User: The target is 30S ribosomal protein S14 from Bifidobacterium callimiconis.

Target sequence: MTWEKSNEEYQNTVSTFPFTLRNGDSFPNNMSDDGGKSTLYAEGWGQDQAYFYWECSTERYILDNHQTDSAGTQEALNDLRKMTETNWYKTYIEDPDNNFVNDVITPAGLGDVSMLQEFYQSDCIWYRKINNIN

Starting antibody Fv, numbered sequentially along each chain: VH: EVQLLESGGGLVQPGGSLRLSCAASGFTLRSYSMSWVRQAPGKGLEWVSAIQHRRKPKYYADSVKGRFTISRDNSKNTLYLQMNSLRAEDTAVYYCARLEITPNGIPLLWGRGTLVTVSS VL: QSVLTQPPSVSAAPGQKVTISCSGSSSNIGSGDVSWYQQLPGTAPKLLIYDNNKRPSGIPDRFSGSKSGTSATLGITGLQTGDEADYYCGTLLHSLKKWVFGGGTKLTVL

Backbone model:
Amino acid sequence: MTWEKSNEEYQNTVSTFPFTLRNGDSFPNNMSDDGGKSTLYAEGWGQDQAYFYWECSTERYILDNHQTDSAGTQEALNDLRKMTETNWYKTYIEDPDNNFVNDVITPAGLGDVSMLQEFYQSDCIWYRKINNIN
Amino acid sequence: EVQLLESGGGLVQPGGSLRLSCAASGFTLRSYSMSWVRQAPGKGLEWVSAIQHRRKPKYYADSVKGRFTISRDNSKNTLYLQMNSLRAEDTAVYYCARLEITPNGIPLLWGRGTLVTVSS
Amino acid sequence: QSVLTQPPSVSAAPGQKVTISCSGSSSNIGSGDVSWYQQLPGTAPKLLIYDNNKRPSGIPDRFSGSKSGTSATLGITGLQTGDEADYYCGTLLHSLKKWVFGGGTKLTVL
Repeated sequence: MTWEKSNEEYQNTVSTFPFTLRNGDSFPNNMSDDGGKSTLYAEGWGQDQAYFYWECSTERYILDNHQTDSAGTQEALNDLRKMTETNWYKTYIEDPDNNFVNDVITPAGLGDVSMLQEFYQSDCIWYRKINNIN
Repeated sequence: EVQLLESGGGLVQPGGSLRLSCAASGFTLRSYSMSWVRQAPGKGLEWVSAIQHRRKPKYYADSVKGRFTISRDNSKNTLYLQMNSLRAEDTAVYYCARLEITPNGIPLLWGRGTLVTVSS
Repeated sequence: QSVLTQPPSVSAAPGQKVTISCSGSSSNIGSGDVSWYQQLPGTAPKLLIYDNNKRPSGIPDRFSGSKSGTSATLGITGLQTGDEADYYCGTLLHSLKKWVFGGGTKLTVL
């Protein structure tokens, strides 16, 4: 699909998004154009952009607050687990061994956020750019 | 340091099978899209296969589709290429490559390659 | 046969400028972005240029790229003997989700 069609997919996903952003974040009106507007995008790319933006907001909250807000951190980790149970995750994300829960969420719940930090560094370049975070 | 190290190449008869491995170090493999690219002796580069970051679809060149399977094991930080029904034209150096984190995913980091020779 | 056409070889003297062409069609270069790779003898390819004209960190500015219509060009100025290598253009066929490379150009520095 074109960038415009993929962006419509993004906007539709945002308009019905089932989880709350954190940090006072809001969804951008449009998905990233870093891949170029002349690029053709796979079906589901717009949904991915919405869900990953939300995941990044949630991961940032955990990274910033896990030592000072235990209750808020556990709530955020529960939302990440619910993300892995969505039809979006089952349709577009390959995680047959449940590695996101086992290697990222569970350790973070025990205070080891090292893998969550790695995912945040890799997955959240656009999120950080939009929010002026280094 | 960030590195990709291919292994599992060797001599195999036509119709045989071989599994190539690509060990990633210095980064988490599951966080990146990855690709295999091959180069026949004295020839140019030929894209073989790609696996996306966290996403399900896998892609194959027409010349290998149905015979080759790309996969990864996140617990071992390793990418694989299972090659079945090998032919003489599959003889090449096989490179593992880490792709850019964008929809266009270009090969940014290349391994050293491993040689596969398909000969009687 | 390569989907993207490059001259098989080019040559120039040290200090000179050389250009390497990459010809495609509306379905590849015409609708997508071009990258360029350097392969020194006996080594793996290395990214030189991406998104038609951008250099990764560590690539000197004497390497340049451009795209016009269905063609792309790699430019190398201040040619050095260490630039002697094979050079490949590449692009993504978005409708098929497949990468394609040009046939390669051997640069000889005389």

Expert: All structures and binding outcomes here are computed predictions, and none comes from measurement.

User: What do heavy Y32H and R54F do in the first trial?

Expert: They are predicted to destabilize the complex severely. Heavy Arg54, in CDR-H2, lies against target Phe52, Phe100 and Phe119, forms salt bridges with Glu55 and Asp123, and hydrogen-bonds backbone to backbone with Glu94. Phenylalanine might suit the aromatic neighbors but cannot pair with the acids. Heavy Tyr32 has no steady contact, so Arg54 is the likelier loss, though the variant has no reliable pose to inspect.

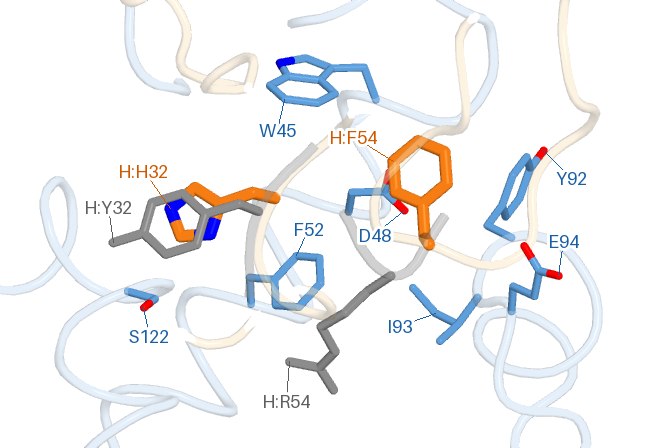
Heavy R54F and Y32H are overlaid on the earlier pose near target Phe52 and Glu94, with old side chains gray, new ones orange and target residues blue. In every panel, a dashed line is a polar contact in that particular model; only those that persist from model to model count as bonds in the text.

User: What about heavy I51V with R54Y?

Expert: This pair is expected to hurt badly, leaving no credible pose. Heavy Ile51 makes no lasting target contact. Tyrosine at 54 offers a hydroxyl but no positive charge, which again suggests that target Glu55 and Asp123 need a basic partner.

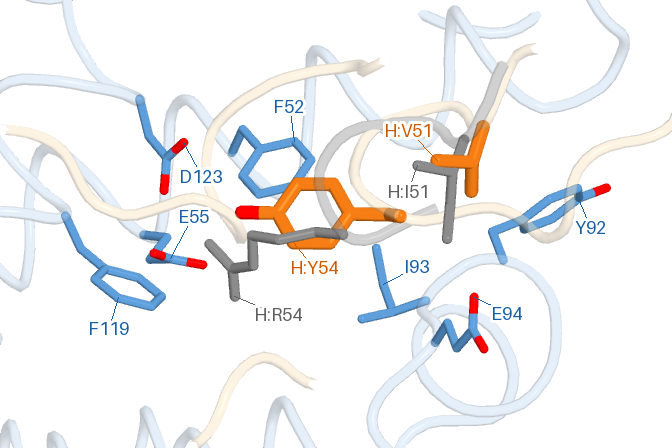
Heavy R54Y and I51V are overlaid on the earlier pose near target Phe52, Glu55 and Asp123.

User: And heavy K56R with N104S?

Expert: The combination is predicted to be very damaging. Heavy Lys56 runs along target Thr91, Tyr92, Ile93 and Glu94, hydrogen-bonding to the backbone of Lys90 and, through its own backbone, to that of Tyr92. Arginine keeps the charge, but its broader tip may not fit. Heavy Asn104, in CDR-H3, has no steady contact, although the uncertain pose leaves the blame unsettled.

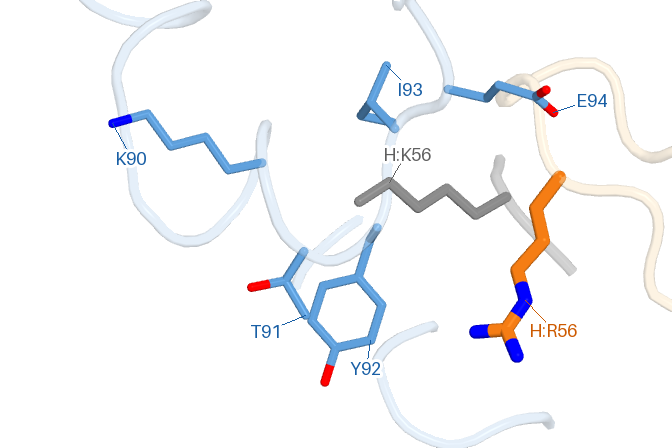
Heavy K56R is overlaid on the earlier pose beside target Lys90 through Glu94.

User: How does heavy R54Y fare with K56H?

Expert: It is predicted to destabilize the complex greatly, with no dependable pose. Heavy 54 loses the charge that pairs with target Glu55 and Asp123, while histidine at 56 probably cannot reach the Lys90 backbone. Either could be enough.

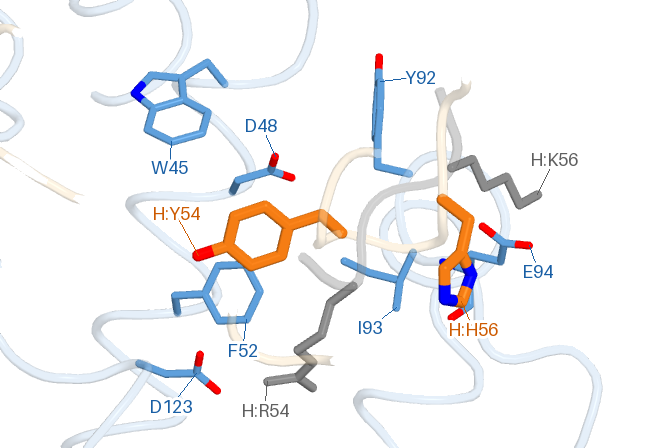
Heavy R54Y and K56H are overlaid on the earlier pose near target Phe52, Tyr92 and Asp123.

User: What happens with heavy P103F and N104Y?

Expert: They are expected to hurt, and the pose becomes uncertain. Neither original CDR-H3 residue touches the target steadily, so lost contacts do not explain it. The large rings might crowd the interface or reshape the loop.

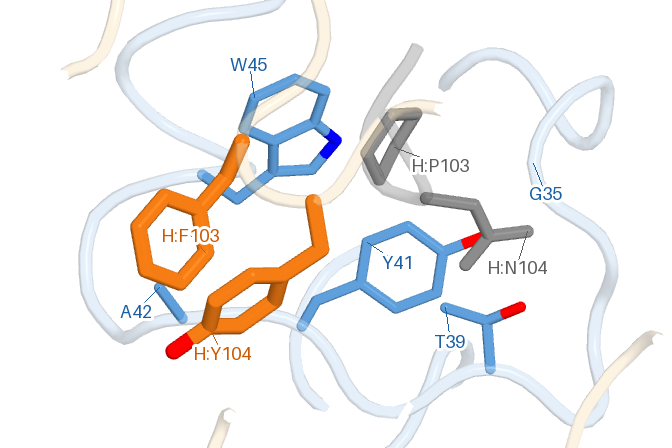
Heavy P103F and N104Y are overlaid on the earlier pose near target Thr39, Tyr41 and Trp45.

User: What does a trial of heavy Y32I and I101T give?

Expert: These replacements are predicted to be tolerated, with about no change. Heavy 32 has no steady contact before or after. Heavy Ile101 rests on target Ser122 and threonine gives that up, suggesting the contact matters little. The starting design remains the running best.

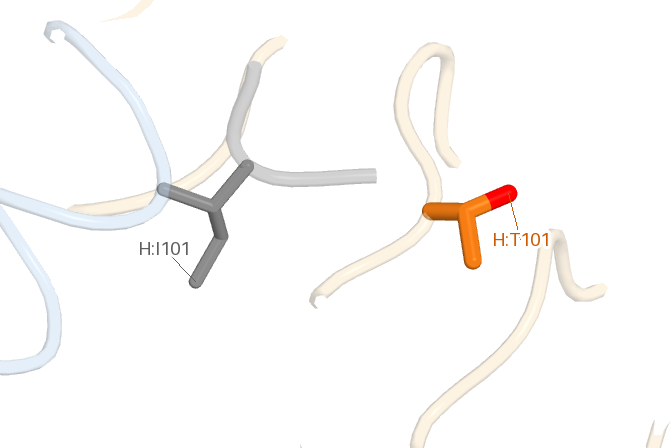
Heavy I101T is shown with the old binder overlaid on the new pose, with no target residue close enough to draw.

User: And heavy T28P with I101V?

Expert: Together they are predicted to be highly damaging, and no reliable pose emerges. Heavy Thr28, in CDR-H1, hydrogen-bonds to target Glu118. Proline cannot donate that bond and constrains the backbone. Since heavy 101 accepted threonine, which is shaped like valine, proline is the stronger suspect.

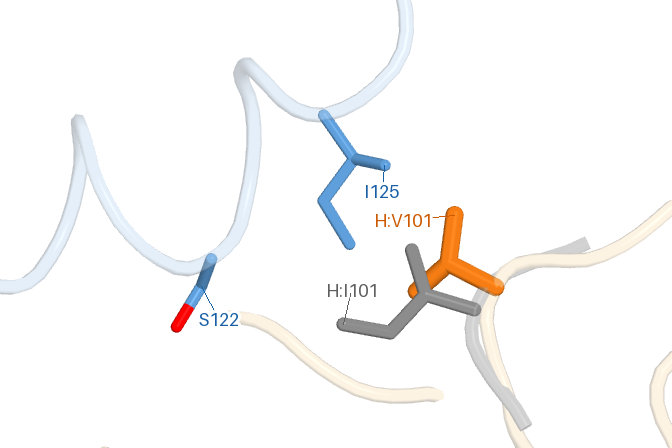
Heavy I101V is overlaid on the earlier pose near target Ser122 and Ile125.

User: What if heavy K56R comes with P103I?

Expert: A large destabilization of the complex is predicted, again without a trustworthy pose. Heavy Pro103 has no steady contact to lose. K56R has now fared poorly with different partners, suggesting that the fit along target Lys90 to Glu94 takes more than positive charge.

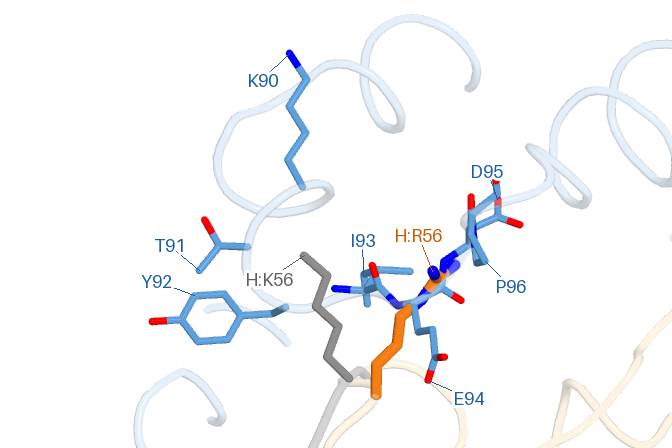
Heavy K56R is overlaid on the earlier pose beside target Lys90 through Pro96.

User: How about heavy H53N and K56A?

Expert: Those are expected to hurt considerably. Heavy His53 hydrogen-bonds to target Asp123, which the shorter asparagine may miss. Alanine at 56 removes most of the side chain lying along target Thr91 to Glu94. The pose is too uncertain to separate these effects.

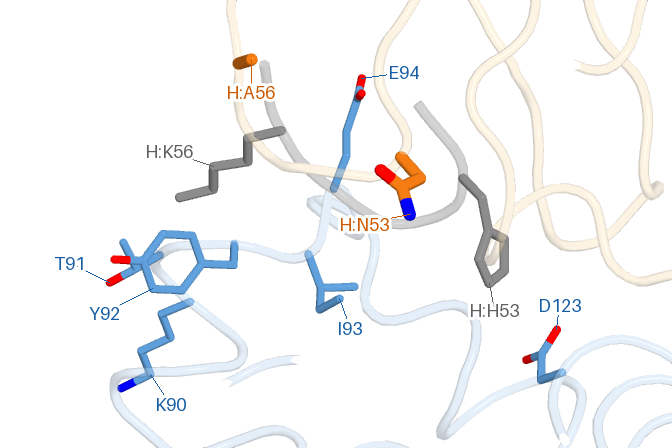
Heavy K56A and H53N are shown with target Lys90 through Glu94 and Asp123.

User: What about heavy I101L with light S95A?

Expert: The pair is predicted to be tolerated, leaving things much as they are. Heavy Leu101 rests on target Ser122 just as isoleucine does. Light Ser95, in CDR-L3, grazes target Leu40, and alanine brushes Thr39 and Leu40. Neither replacement is carried forward.

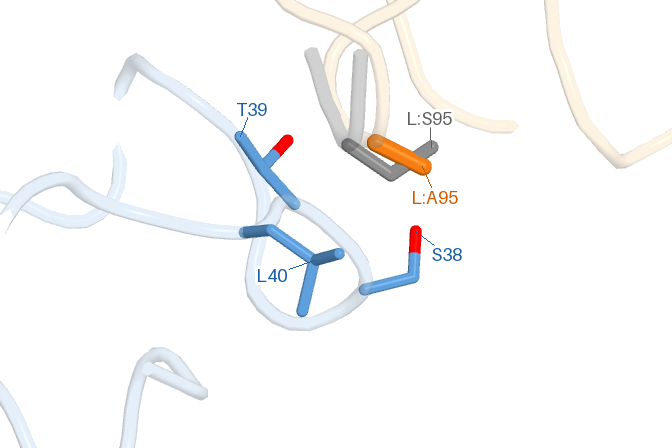
Light S95A is shown near target Ser38, Thr39 and Leu40, with the old binder overlaid on the new pose.

User: This trial combines heavy R54Q, I101A and N104W. What follows?

Expert: The set is predicted to destabilize the complex sharply, with no convincing pose. Glutamine at heavy 54 is polar but cannot form salt bridges with target Glu55 and Asp123. Alanine at 101 may also lose the Ser122 contact, and tryptophan adds bulk at 104, so the cause is not isolated.

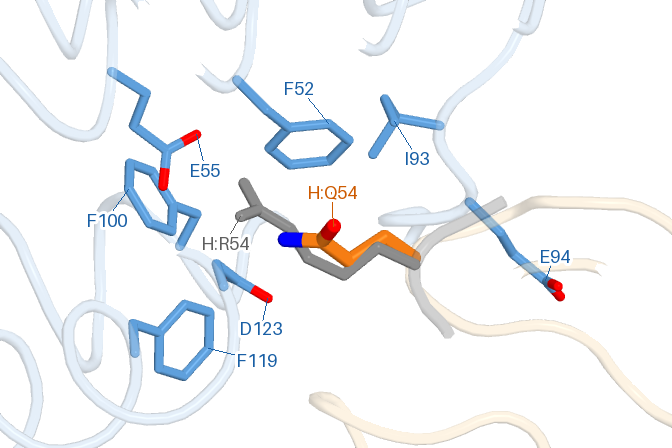
Heavy R54Q is overlaid on the earlier pose among target Phe52, Glu55, Phe119 and Asp123.

User: What do light S27T and H94Y do?

Expert: They are predicted to be advantageous, and both enter the running best. Light His94 has no steady contact, whereas Tyr94 settles against target Gly35, Thr39 and Leu40. Its larger ring plausibly gives CDR-L3 a hold on this loop. Light 27 makes no steady contact either way, so tyrosine is the likelier contributor.

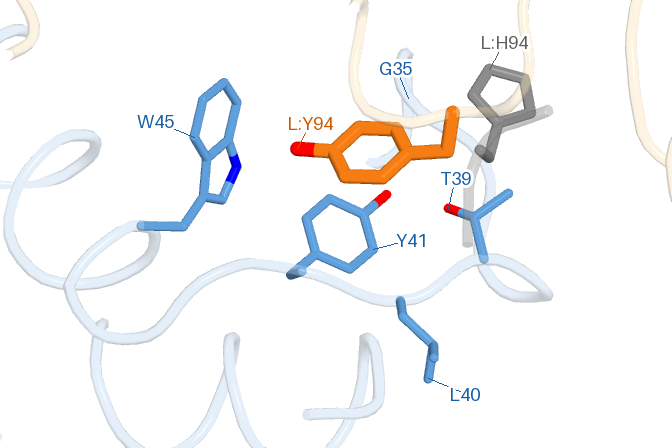
Light H94Y is shown near target Gly35, Thr39 and Leu40, with the old binder overlaid on the new pose.

User: On that background, what about heavy P57L with light G32N and L93N?

Expert: These are expected to help, and all three join the running best. None of the original residues has a steady contact. Now light Asn32, in CDR-L1, and light Asn93 both hydrogen-bond to target Thr39, and Asn93 also bonds to the Leu40 backbone. Heavy Leu57 just grazes target Ala42. Nearby, light Ser31 gains packing on target Thr39, light Tyr94 on Trp45, and light Ser95 on Tyr41. Small amides seem suited to this loop's hydroxyl and backbone groups, though no replacement can be credited alone.

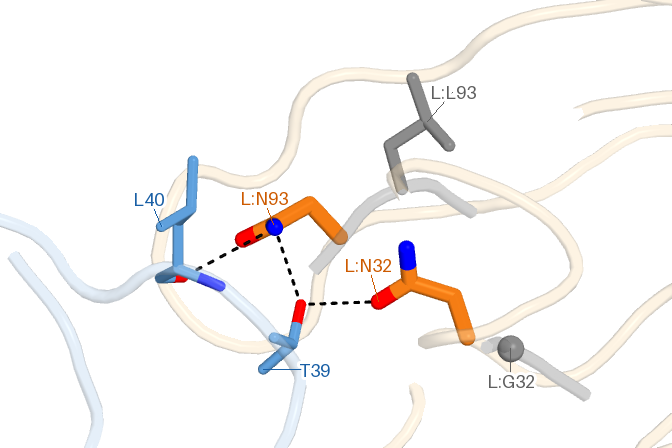
Light L93N and G32N are shown with target Thr39 and Leu40.

User: And heavy S31D with H53F?

Expert: Against the running best, they are predicted to be severely damaging, and the pose is no longer reliable. Heavy Ser31 now lies against target Glu118, where aspartate would put like charges together. Heavy His53 both touches and hydrogen-bonds to target Asp123, and phenylalanine cannot make that bond. Either could contribute.

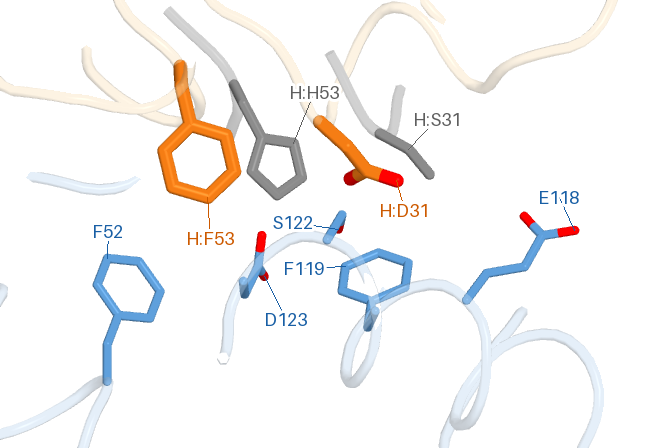
Heavy H53F and S31D are shown near target Glu118, Phe119 and Asp123.

User: How do heavy R54Q and light N32Y fare?

Expert: They are expected to hurt a great deal, leaving no credible pose. Heavy 54 again loses its charge beside target Glu55 and Asp123, and the bulky tyrosine at light 32 may disrupt the hydrogen bond to Thr39. The added light-chain contacts apparently cannot compensate.

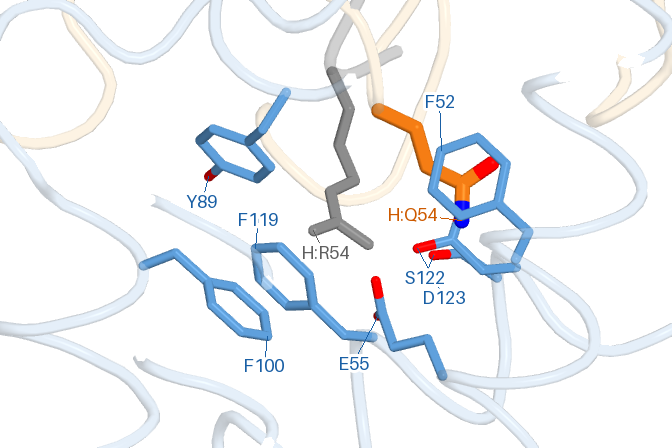
Heavy R54Q is overlaid on the earlier pose near target Glu55, Phe100 and Asp123.

User: What about heavy Y59V and P103D?

Expert: This pair is predicted to stabilize the complex substantially and becomes the running best. Heavy Tyr59 only grazes target Ala42, and valine has no steady contact. Heavy Pro103 by now rests on target Asp34, while its aspartate replacement lightly touches Ile125 instead. Heavy Ile101 also leaves target Ser122. These contacts do not explain the gain, though CDR-H3 may have shifted.

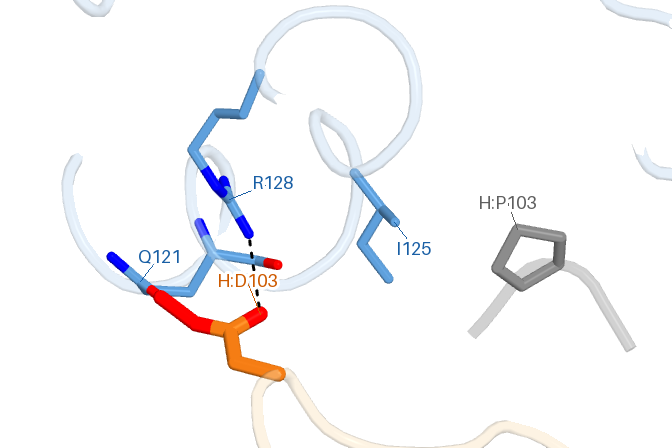
Heavy P103D is shown near target Gln121, Ile125 and Arg128, with the old binder overlaid on the new pose.

User: Which design is best overall, and what does this target want?

Expert: That last design is best, with a confidently modelled interface and a large predicted advantage over the start. It carries heavy P57L, Y59V and P103D, and light S27T, G32N, L93N and H94Y.

Final sequence: VH: EVQLLESGGGLVQPGGSLRLSCAASGFTLRSYSMSWVRQAPGKGLEWVSAIQHRRKLKVYADSVKGRFTISRDNSKNTLYLQMNSLRAEDTAVYYCARLEITDNGIPLLWGRGTLVTVSS VL: QSVLTQPPSVSAAPGQKVTISCSGSSTNIGSNDVSWYQQLPGTAPKLLIYDNNKRPSGIPDRFSGSKSGTSATLGITGLQTGDEADYYCGTLNYSLKKWVFGGGTKLTVL

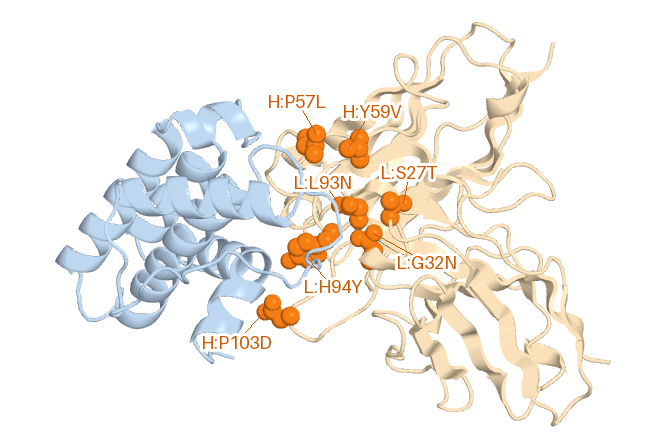
The whole final complex shows the target in pale blue, the binder in pale orange and the side chains that differ from the start as orange spheres.

The predictions favor a basic CDR-H2 facing the target's acidic and aromatic residues. Heavy Arg54 pairs with target Glu55 and Asp123 amid phenylalanines, heavy Lys56 follows target Lys90 to Glu94, and heavy His53 hydrogen-bonds to target Asp123. Heavy Arg55 and Arg30, neither replaced here, form salt bridges with target Asp48 and Asp103, respectively.

On the light chain, they favor small polar side chains along target Ser38 to Ala42: Ser31, Asn32, Asn93 and Ser95 all make hydrogen bonds there. Light Tyr94 supplies an aromatic ring, now against target Gly35 and Trp45. Heavy 101 appears more forgiving.

The predictions disfavor neutral residues at heavy 54 and any tested replacement at heavy 53 or 56, even arginine for lysine. They also caution against proline at heavy 28, an acid at heavy 31, and large rings at heavy 103 and 104 or light 32. Each was tried only alongside other replacements, so the repeated results at heavy 54 and 56 are the firmest guide.